Nanobody variants against a helical site on MJ0125

A surface that mixes charged and nonpolar side chains poses a double problem: a binder has to cover the hydrophobic parts without burying charges unpaired. The largely helical site examined here, on the putative RNase MJ0125 from Methanocaldococcus jannaschii, was of this kind. All structures and effects on binding were computed, and none was measured.

Target sequence: MPKRDIKAFLYDILSYMDDIINFTKDMDYEEFINNKAIKYAVIRCLEVIGEAVKKIPKDIREKYPHIPFKELAGMRDKLIHQYFGVDYLTVWETAKYEIPEIKKEFEKIIKDLEEK

Starting nanobody sequence: EVQLVESGGGLVQPGRSLTLSCAASGSITDIDFLGWYRQAPGKQRELVAAIIGGSTKYADSVKGRFTISRDNAKNSIYLQMNSLRPEDTALYYCARRRLVDFANQYWGQGTQVTVSS

Predicted starting complex, target first:
């Protein structure tokens, strides 16, 4: 996959991460759990990020072993298979605390790809 | 299987310090979400502090007083609690999961911290 095409996937991932950050801004867990629209929006963003991460080539993923690519790629399957047992606390913690940190790492990938 | 064992709780006077320890079976990695939680009687369990990759996060109520850390060689997670207040009284739990894992979180049995005169 050309580096240009990879950047498009990375920017799409960042856009969905920004949506999650926006959706959970100025919100606590109690507000989150009681807002069905936000819960579904966050879950949808996580699912889309997971599918987009699958399109990142193995050679790129291997350069950043500290990024949880395998776990990210599996988010959709886990959210679907957990339908009857979705742990909304861990969904919240992922959206509120993990996604902002993971976004920083994806920004570094883009910066590295722009440097030659 | 993953086991977590908390220790270090007890009765302390306000303003004093405690260190909580959590021994984990199995290696702690950079893709783990490592957390200390607490639950006071009649209240919901709340996240107190977390290690997420290379970053730490704290509840506003404990910022500047509590410090979370890990020792990968000892496979252990710590919570240093300084300037303890009566409102810090709770059962404290260590918890571990993979990052972006929505199913199973591994919990310890809890250790009681009581801050009272």
């Amino acid at each position: 996959m050309p580096k240009r095409d990879i950047k498009a996937f990375l920017y799409d991932i960042l856009s969905y991460m920004d949506d999650i950050i926006n959706f959970t801004k100025d919100m606590d867990y109690e507000e989150f759990i009681n807002n069905k629209a936000i819960k579904y929006a966050v879950i949808r963003c996580l699912e889309v990020i997971g599918e987009a991460v699958k399109k990142i080539p193995k050679d790129i993923r291997e350069k950043y072993p500290h990024i949880p690519f395998k776990e990210l790629a599996g988010m959709r399957d886990k959210l679907i298979h957990q339908y009857f047992g979705v742990d909304y606390l861990t969904v919240w913690e992922t959206a509120k605390y993990e996604i902002p940190e993971i976004k920083k790492e994806f920004e570094k990938i883009i910066k590295d790809l722009e440097e030659k | 299987e993953v086991q977590l064992v908390e220790s270090g709780g007890g009765l302390v006077q306000p303003g004093r310090s405690l260190t909580l320890s959590c021994a984990a079976s199995g290696s702690i990695t950079d893709i783990d979400f490592l957390g200390w939680y607490r639950q006071a009687p009649g209240k919901q369990r709340e996240l107190v502090a977390a290690i997420i990759g290379g970053s730490t996060k704290y509840a506003d109520s404990v910022k500047g007083r509590f410090t979370i850390s890990r020792d990968n060689a000892k496979n252990s997670i710590y919570l240093q609690m300084n300037s303890l207040r009566p409102e810090d009284t709770a059962l404290y739990y260590c918890a571990r999961r993979r990052l972006v894992d929505f199913a199973n979180q591994y919990w310890g049995q809890g250790t009681q911290v009581t801050v009272s005169s």

Residues were numbered sequentially along each chain, not by an antibody scheme. Each mutant was built on and compared with the best nanobody so far, termed the reference, which was initially the starting design.

1. I52F+F102P altered binder I52 in CDR2, which lay against target Y97 and E98, and binder F102 in CDR3, which touched target L46, M75, L79, V91 and T94. The mutant was predicted to bind about as well as the reference and was not kept. F52 added target E101, whereas P102 touched only T90. Either the ring at 102 was dispensable or the two mutations offset each other.

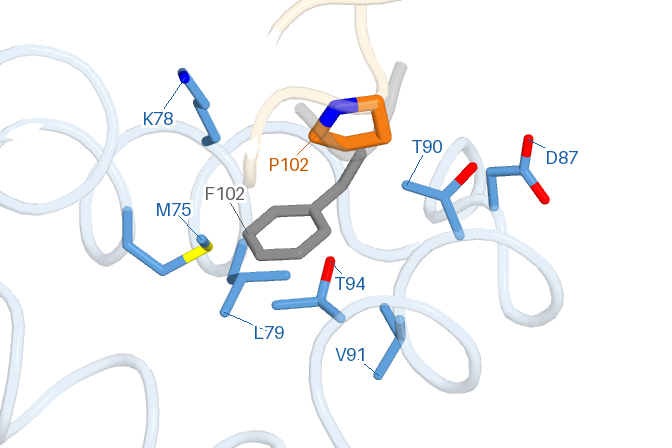
F102P near target M75, L79, T90 and T94, with the old side chain gray, the new one orange and target residues blue. Each close-up shows one of several predicted models, with close polar atoms joined by dashes; some don't hold up in repeat predictions, and the text doesn't count them.

2. I52R placed a positive charge where the isoleucine met target Y97 and E98. In the model, this mutant looked like a far worse binder than the reference and was dropped. No reliable binding pose emerged, so the cause was uncertain. A long, charged side chain may have suited the tyrosine surface poorly, despite the nearby glutamates.

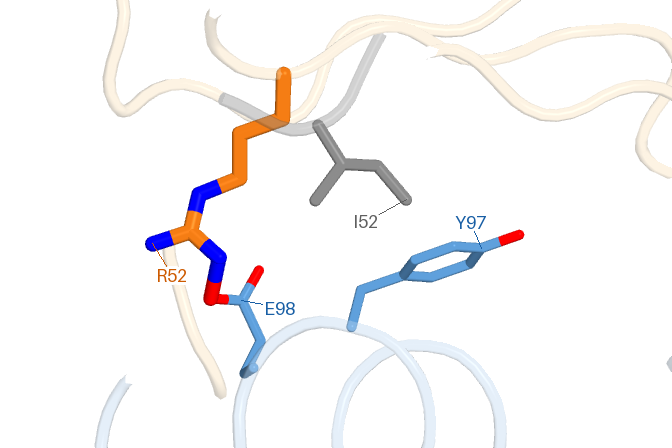
I52R near target Y97 and E98, with the old binder superposed on the new pose.

3. Q105R replaced a CDR3 glutamine that only grazed target T90 and E93. Given this mutation, the nanobody was expected to bind better, and it became the reference. R105 lay against target L89, hydrogen-bonded to T90 and formed a salt bridge with E93, although binder D101 lost its salt bridge to target K78. The longer side chain plausibly helped by reaching a little-used edge of the site, not necessarily through its charge.

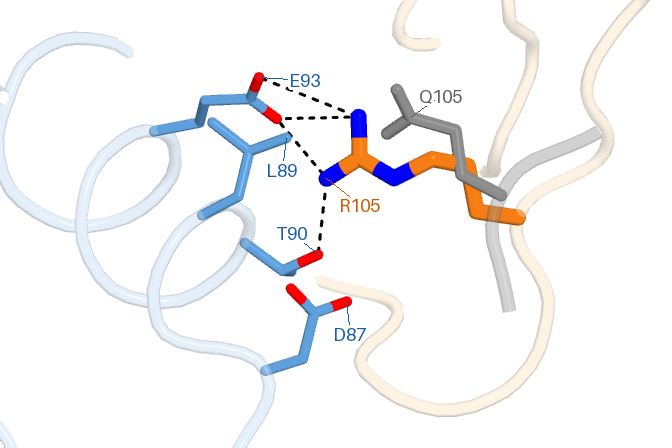
Q105R beside target D87, L89, T90 and E93.

4. F102H changed the ring that now touched target M75, L79, T90, V91 and T94, at a residue that also made a backbone hydrogen bond to Q82. Predicted binding strength held roughly steady, and the reference was retained. H102 kept target T90 and V91 and hydrogen-bonded to T94, which may have compensated for leaving M75 and L79.

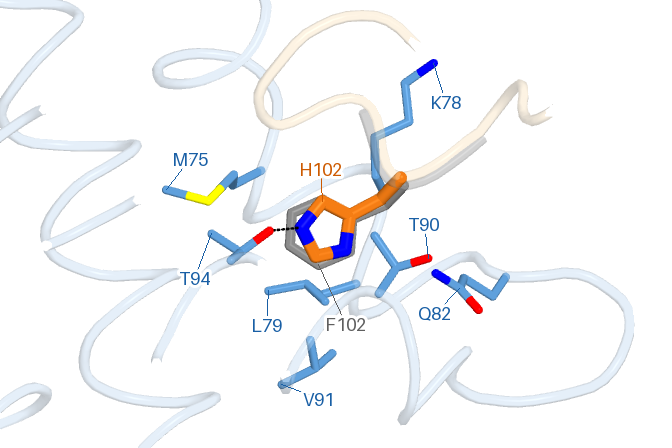
F102H among target M75, L79, T90, V91 and T94.

5. V100Y+A103Y enlarged two CDR3 residues. Binder V100 had sat against target E71, L72, M75 and T94, with a backbone hydrogen bond to E98, and binder A103 against target K78. With both tyrosines in place, modelled binding was weaker, and the pair was dropped. Y100 kept the valine's neighbours but lost the backbone bond, while Y103 moved to target Q82 and G85. The lost bond or a poorly accommodated hydroxyl might have been costly, but neither mutation was tested alone.

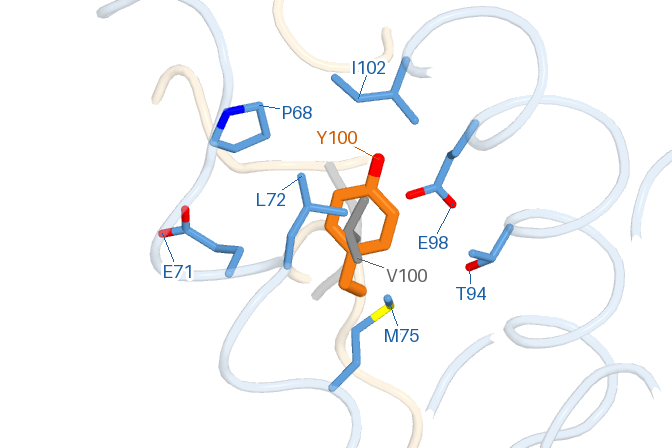
V100Y among target E71, L72, M75, T94 and E98.

6. I31F+F102L changed binder I31 in CDR1, which scarcely reached target H66, and binder F102, which covered target M75, L79, T90, V91 and T94. The mutant was predicted to bind more avidly and became the reference. F31 rested on target H66, and L102 kept M75, L79, T94 and the backbone bond to Q82. The salt bridge from binder D101 to target K78 also returned. The longer reach at 31 or a better nonpolar fit at 102 could have been responsible.

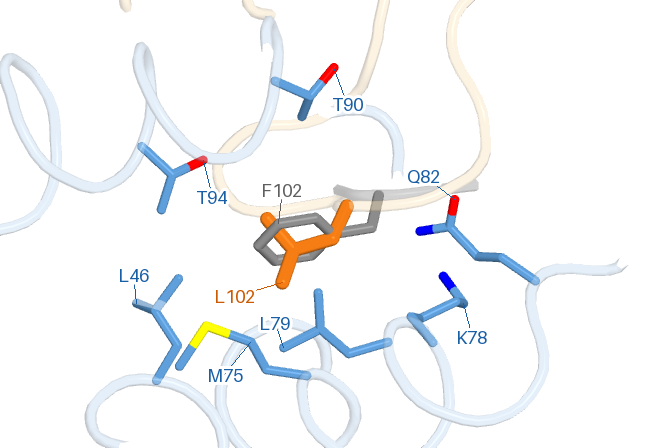
F102L beside target M75, L79, Q82 and T94.

7. I52F+A103V enlarged the binder residues touching target Y97 and K78, respectively. The modelled mutant looked neither better nor worse than the reference and was not kept. F52 added target E98 and E101, and V103 added Q82 and G85. This broader coverage, largely of polar surface, apparently brought no net benefit.

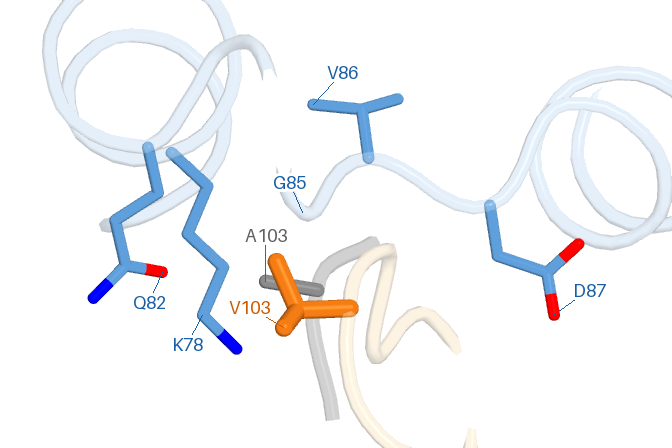
A103V near target K78, Q82 and G85.

8. L102R+A103Y replaced the leucine on target M75, L79 and T94 and the alanine on target K78. Given these mutations, the nanobody was expected to bind far worse, and both were discarded. The binder shifted on the target: R102 hydrogen-bonded to the backbone of target F84 and G85 and touched D87, while Y103 met H81 and F84. Arginine probably suited the nonpolar patch poorly, although the bulky tyrosine, shared with mutant 5, may also have contributed.

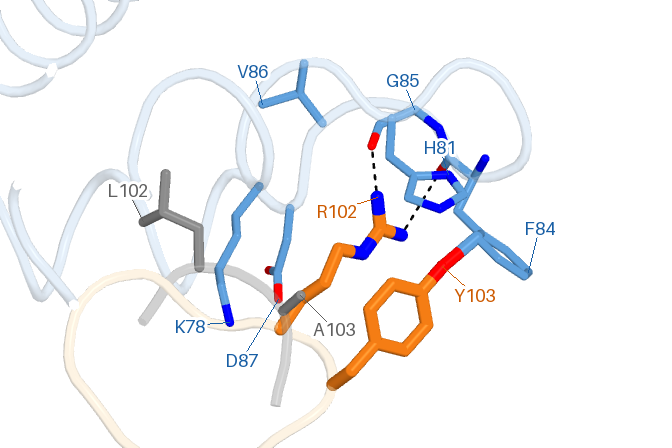
L102R+A103Y near target K78, H81, F84, G85 and D87, with the old binder superposed on the new pose.

9. N104Y changed a CDR3 asparagine in marginal contact with target K78. Computed binding strength stayed about the same, and the reference stood. Y104 lay against the lysine, with no contact changes elsewhere. Covering more of this flexible side chain seemed to be worth little.

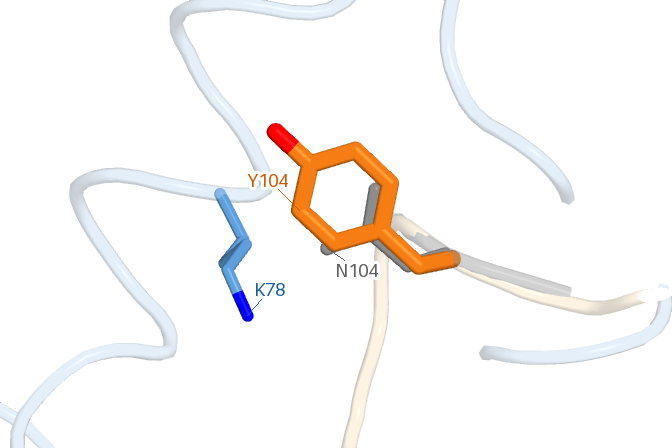
N104Y beside target K78.

10. D101Q neutralized the CDR3 aspartate that formed a salt bridge with target K78. With glutamine in place, predicted binding was much weaker, and the mutation was dropped. Q101 only brushed target E71, K78 and T90, and binder A103 also lost contact with K78. The negative charge probably helped hold this part of the loop near the lysine, even though the bridge had not appeared in every favorable model.

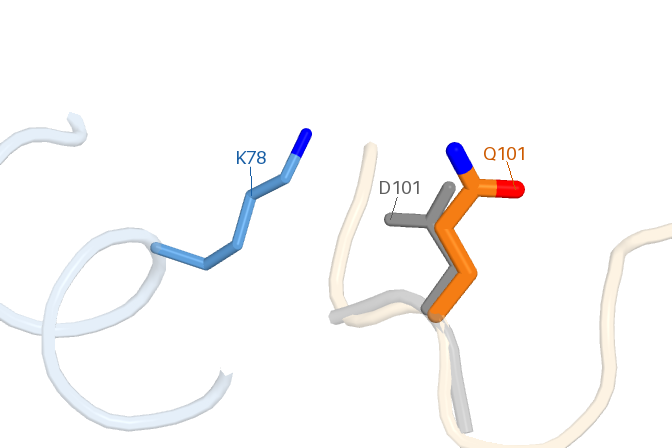
D101Q beside target K78.

11. I52L altered the branching of the side chain resting on target Y97. The mutant was predicted to bind about as well as the reference and was not adopted. L52 kept target Y97 and added E98, while binder K57 regained a salt bridge with target E101. Together with the phenylalanine and arginine mutants, this suggested that nonpolar character mattered more here than exact shape.

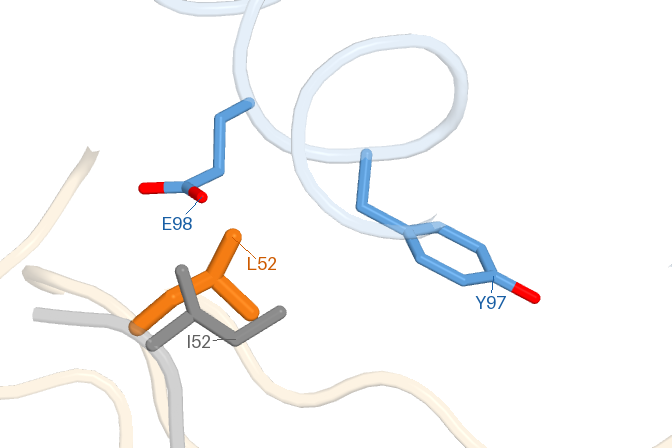
I52L beside target Y97 and E98.

12. F33N removed a CDR1 ring that lay across target E93 and E98. In the model, the mutant looked like a worse binder and was discarded. N33 hydrogen-bonded to both glutamates, but binder framework residue Y37 lost its packing against target L89 and E93. Hydrogen bonds to carboxylates already well solvated by water probably could not replace the ring's broad contact.

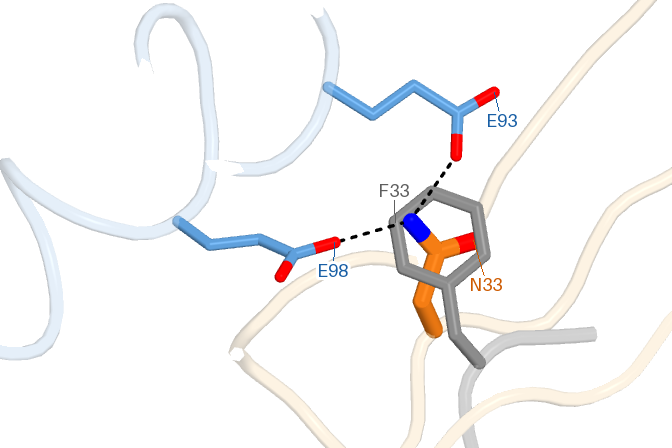
F33N beside target E93 and E98.

13. I52N+R105I replaced the isoleucine on target Y97 and the arginine engaging target L89, T90 and E93. Given this pair, the nanobody was expected to bind far worse, and the reference was retained. The mutant could not be placed reliably, leaving no contacts to interpret. The result was consistent with a nonpolar preference at 52, but did not separate the two mutations.

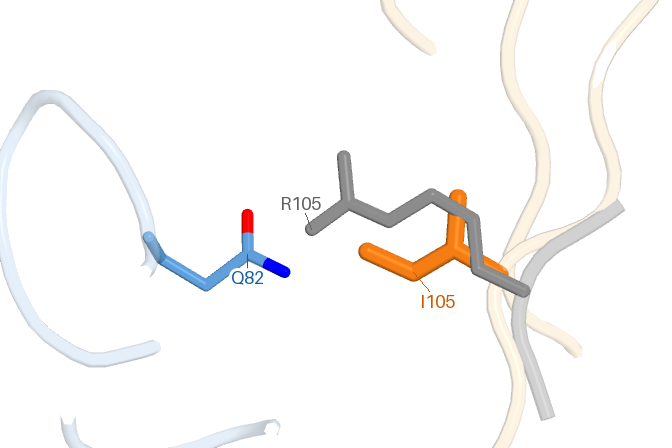
R105I with target Q82, the old binder superposed on the new pose.

14. V100W introduced the largest aromatic side chain where valine touched target E71, L72 and M75 and made a backbone hydrogen bond to E98. Predicted binding strength fell, and the mutation was not kept. W100 preserved these contacts and added packing against target T94, E98, I99 and I102, while binder F31 lost target H66. The added contacts did not explain the decline; the indole may have been too bulky to fit without strain.

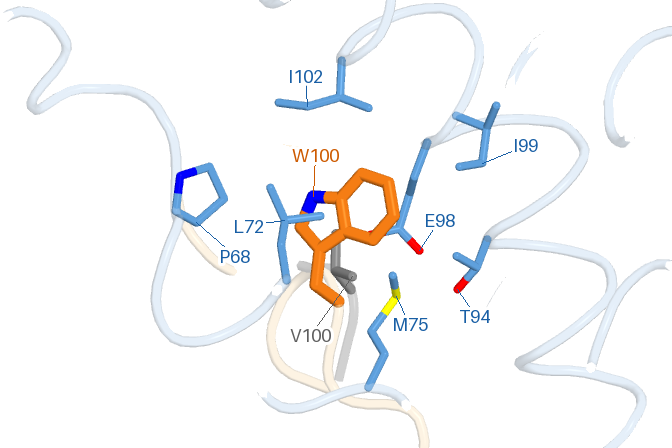
V100W among target L72, M75, T94, E98, I99 and I102.

15. V100F put a single nonpolar ring in place of the same valine, next to target E71, L72 and M75. With phenylalanine there, modelled binding was stronger, and the mutant became the reference. F100 kept the valine's contacts and backbone bond and added packing against target P68, T94, E98, I99 and I102. It probably filled this largely hydrophobic pocket more completely than valine, without tryptophan's bulk or tyrosine's hydroxyl.

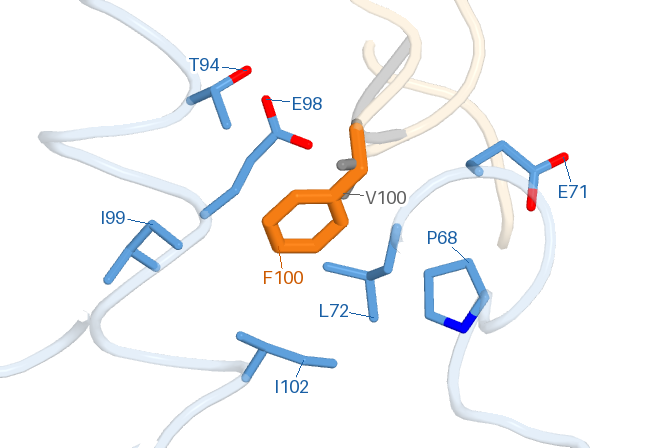
V100F among target P68, E71, L72, T94, I99 and I102.

16. A103V, now on its own, enlarged the alanine resting on target K78. The mutant was predicted to bind about as well as the reference and was not kept. V103 still touched the lysine, while binder L102 lost its backbone bond to target Q82. As in mutant 7, a modestly larger side chain seemed to be tolerated without advantage.

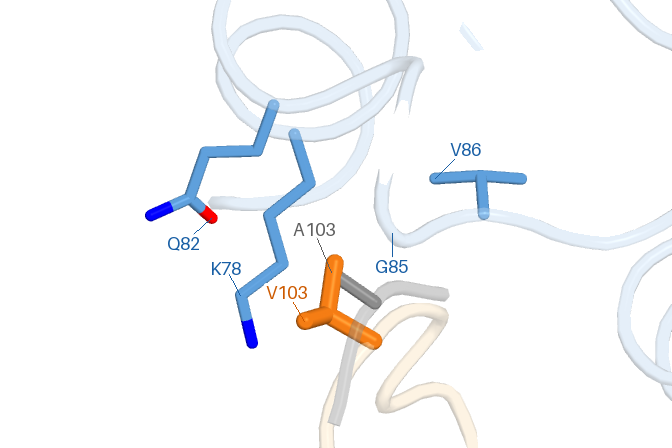
A103V near target K78, Q82, G85 and V86.

17. R105T shortened the residue that now formed salt bridges with target D87 and E93, touched L89 and hydrogen-bonded to T90. The modelled mutant looked like neither a better nor a worse binder, and the reference stood. T105 made only glancing contact with target D87 and T90, while binder L47 gained contact with target Y97. The contacts did not account for this tolerance, which suggested that arginine, helpful earlier, was dispensable in this background.

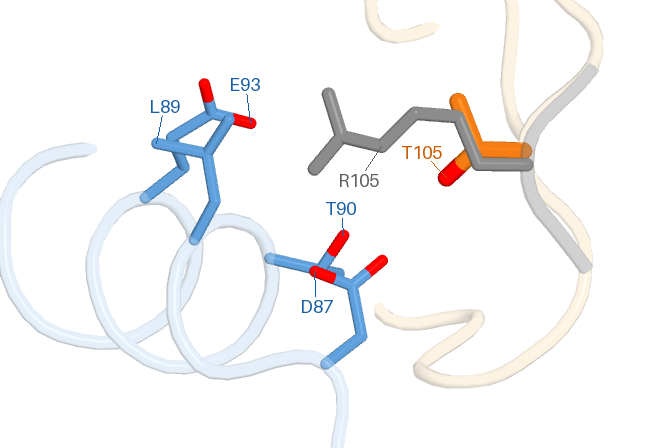
R105T beside target D87, L89, T90 and E93.

The best design overall was mutant 15, which carried I31F+V100F+F102L+Q105R. It was predicted to bind far better than the starting nanobody, and its interface was modelled with confidence.

Final sequence: EVQLVESGGGLVQPGRSLTLSCAASGSITDFDFLGWYRQAPGKQRELVAAIIGGSTKYADSVKGRFTISRDNAKNSIYLQMNSLRPEDTALYYCARRRLFDLANRYWGQGTQVTVSS

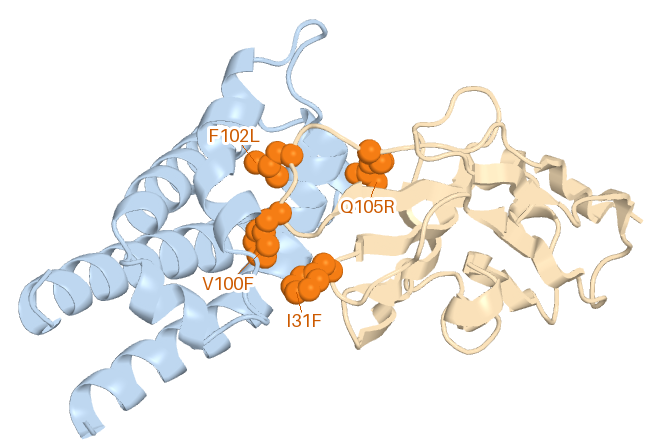
The whole final complex, with the target pale blue, the binder pale orange and the side chains that differ from the start as orange spheres.

Taken together, the predictions favored a nonpolar CDR3 core flanked by complementary charges. Binder position 100 did best with phenylalanine, in the pocket lined by target P68, L72, M75, I99 and I102, and position 101 with aspartate facing target K78. Outside CDR3, they favored phenylalanine at 33 over target E93 and E98, and a nonpolar side chain at 52 against target Y97. Binder F31 on target H66 and binder L102 on target M75 and L79 were favored as a pair. Binder R97 and R98 formed salt bridges with target glutamates in the final model but were never varied, and arginine at 105 outperformed glutamine without proving essential. The predictions disfavored arginine at 52, asparagine at 33, tryptophan at 100 and glutamine at 101, as well as the combinations that carried tyrosine at 100 or 103, arginine at 102 or asparagine at 52. They rewarded side chains of fitting size and chemistry more reliably than added contacts alone.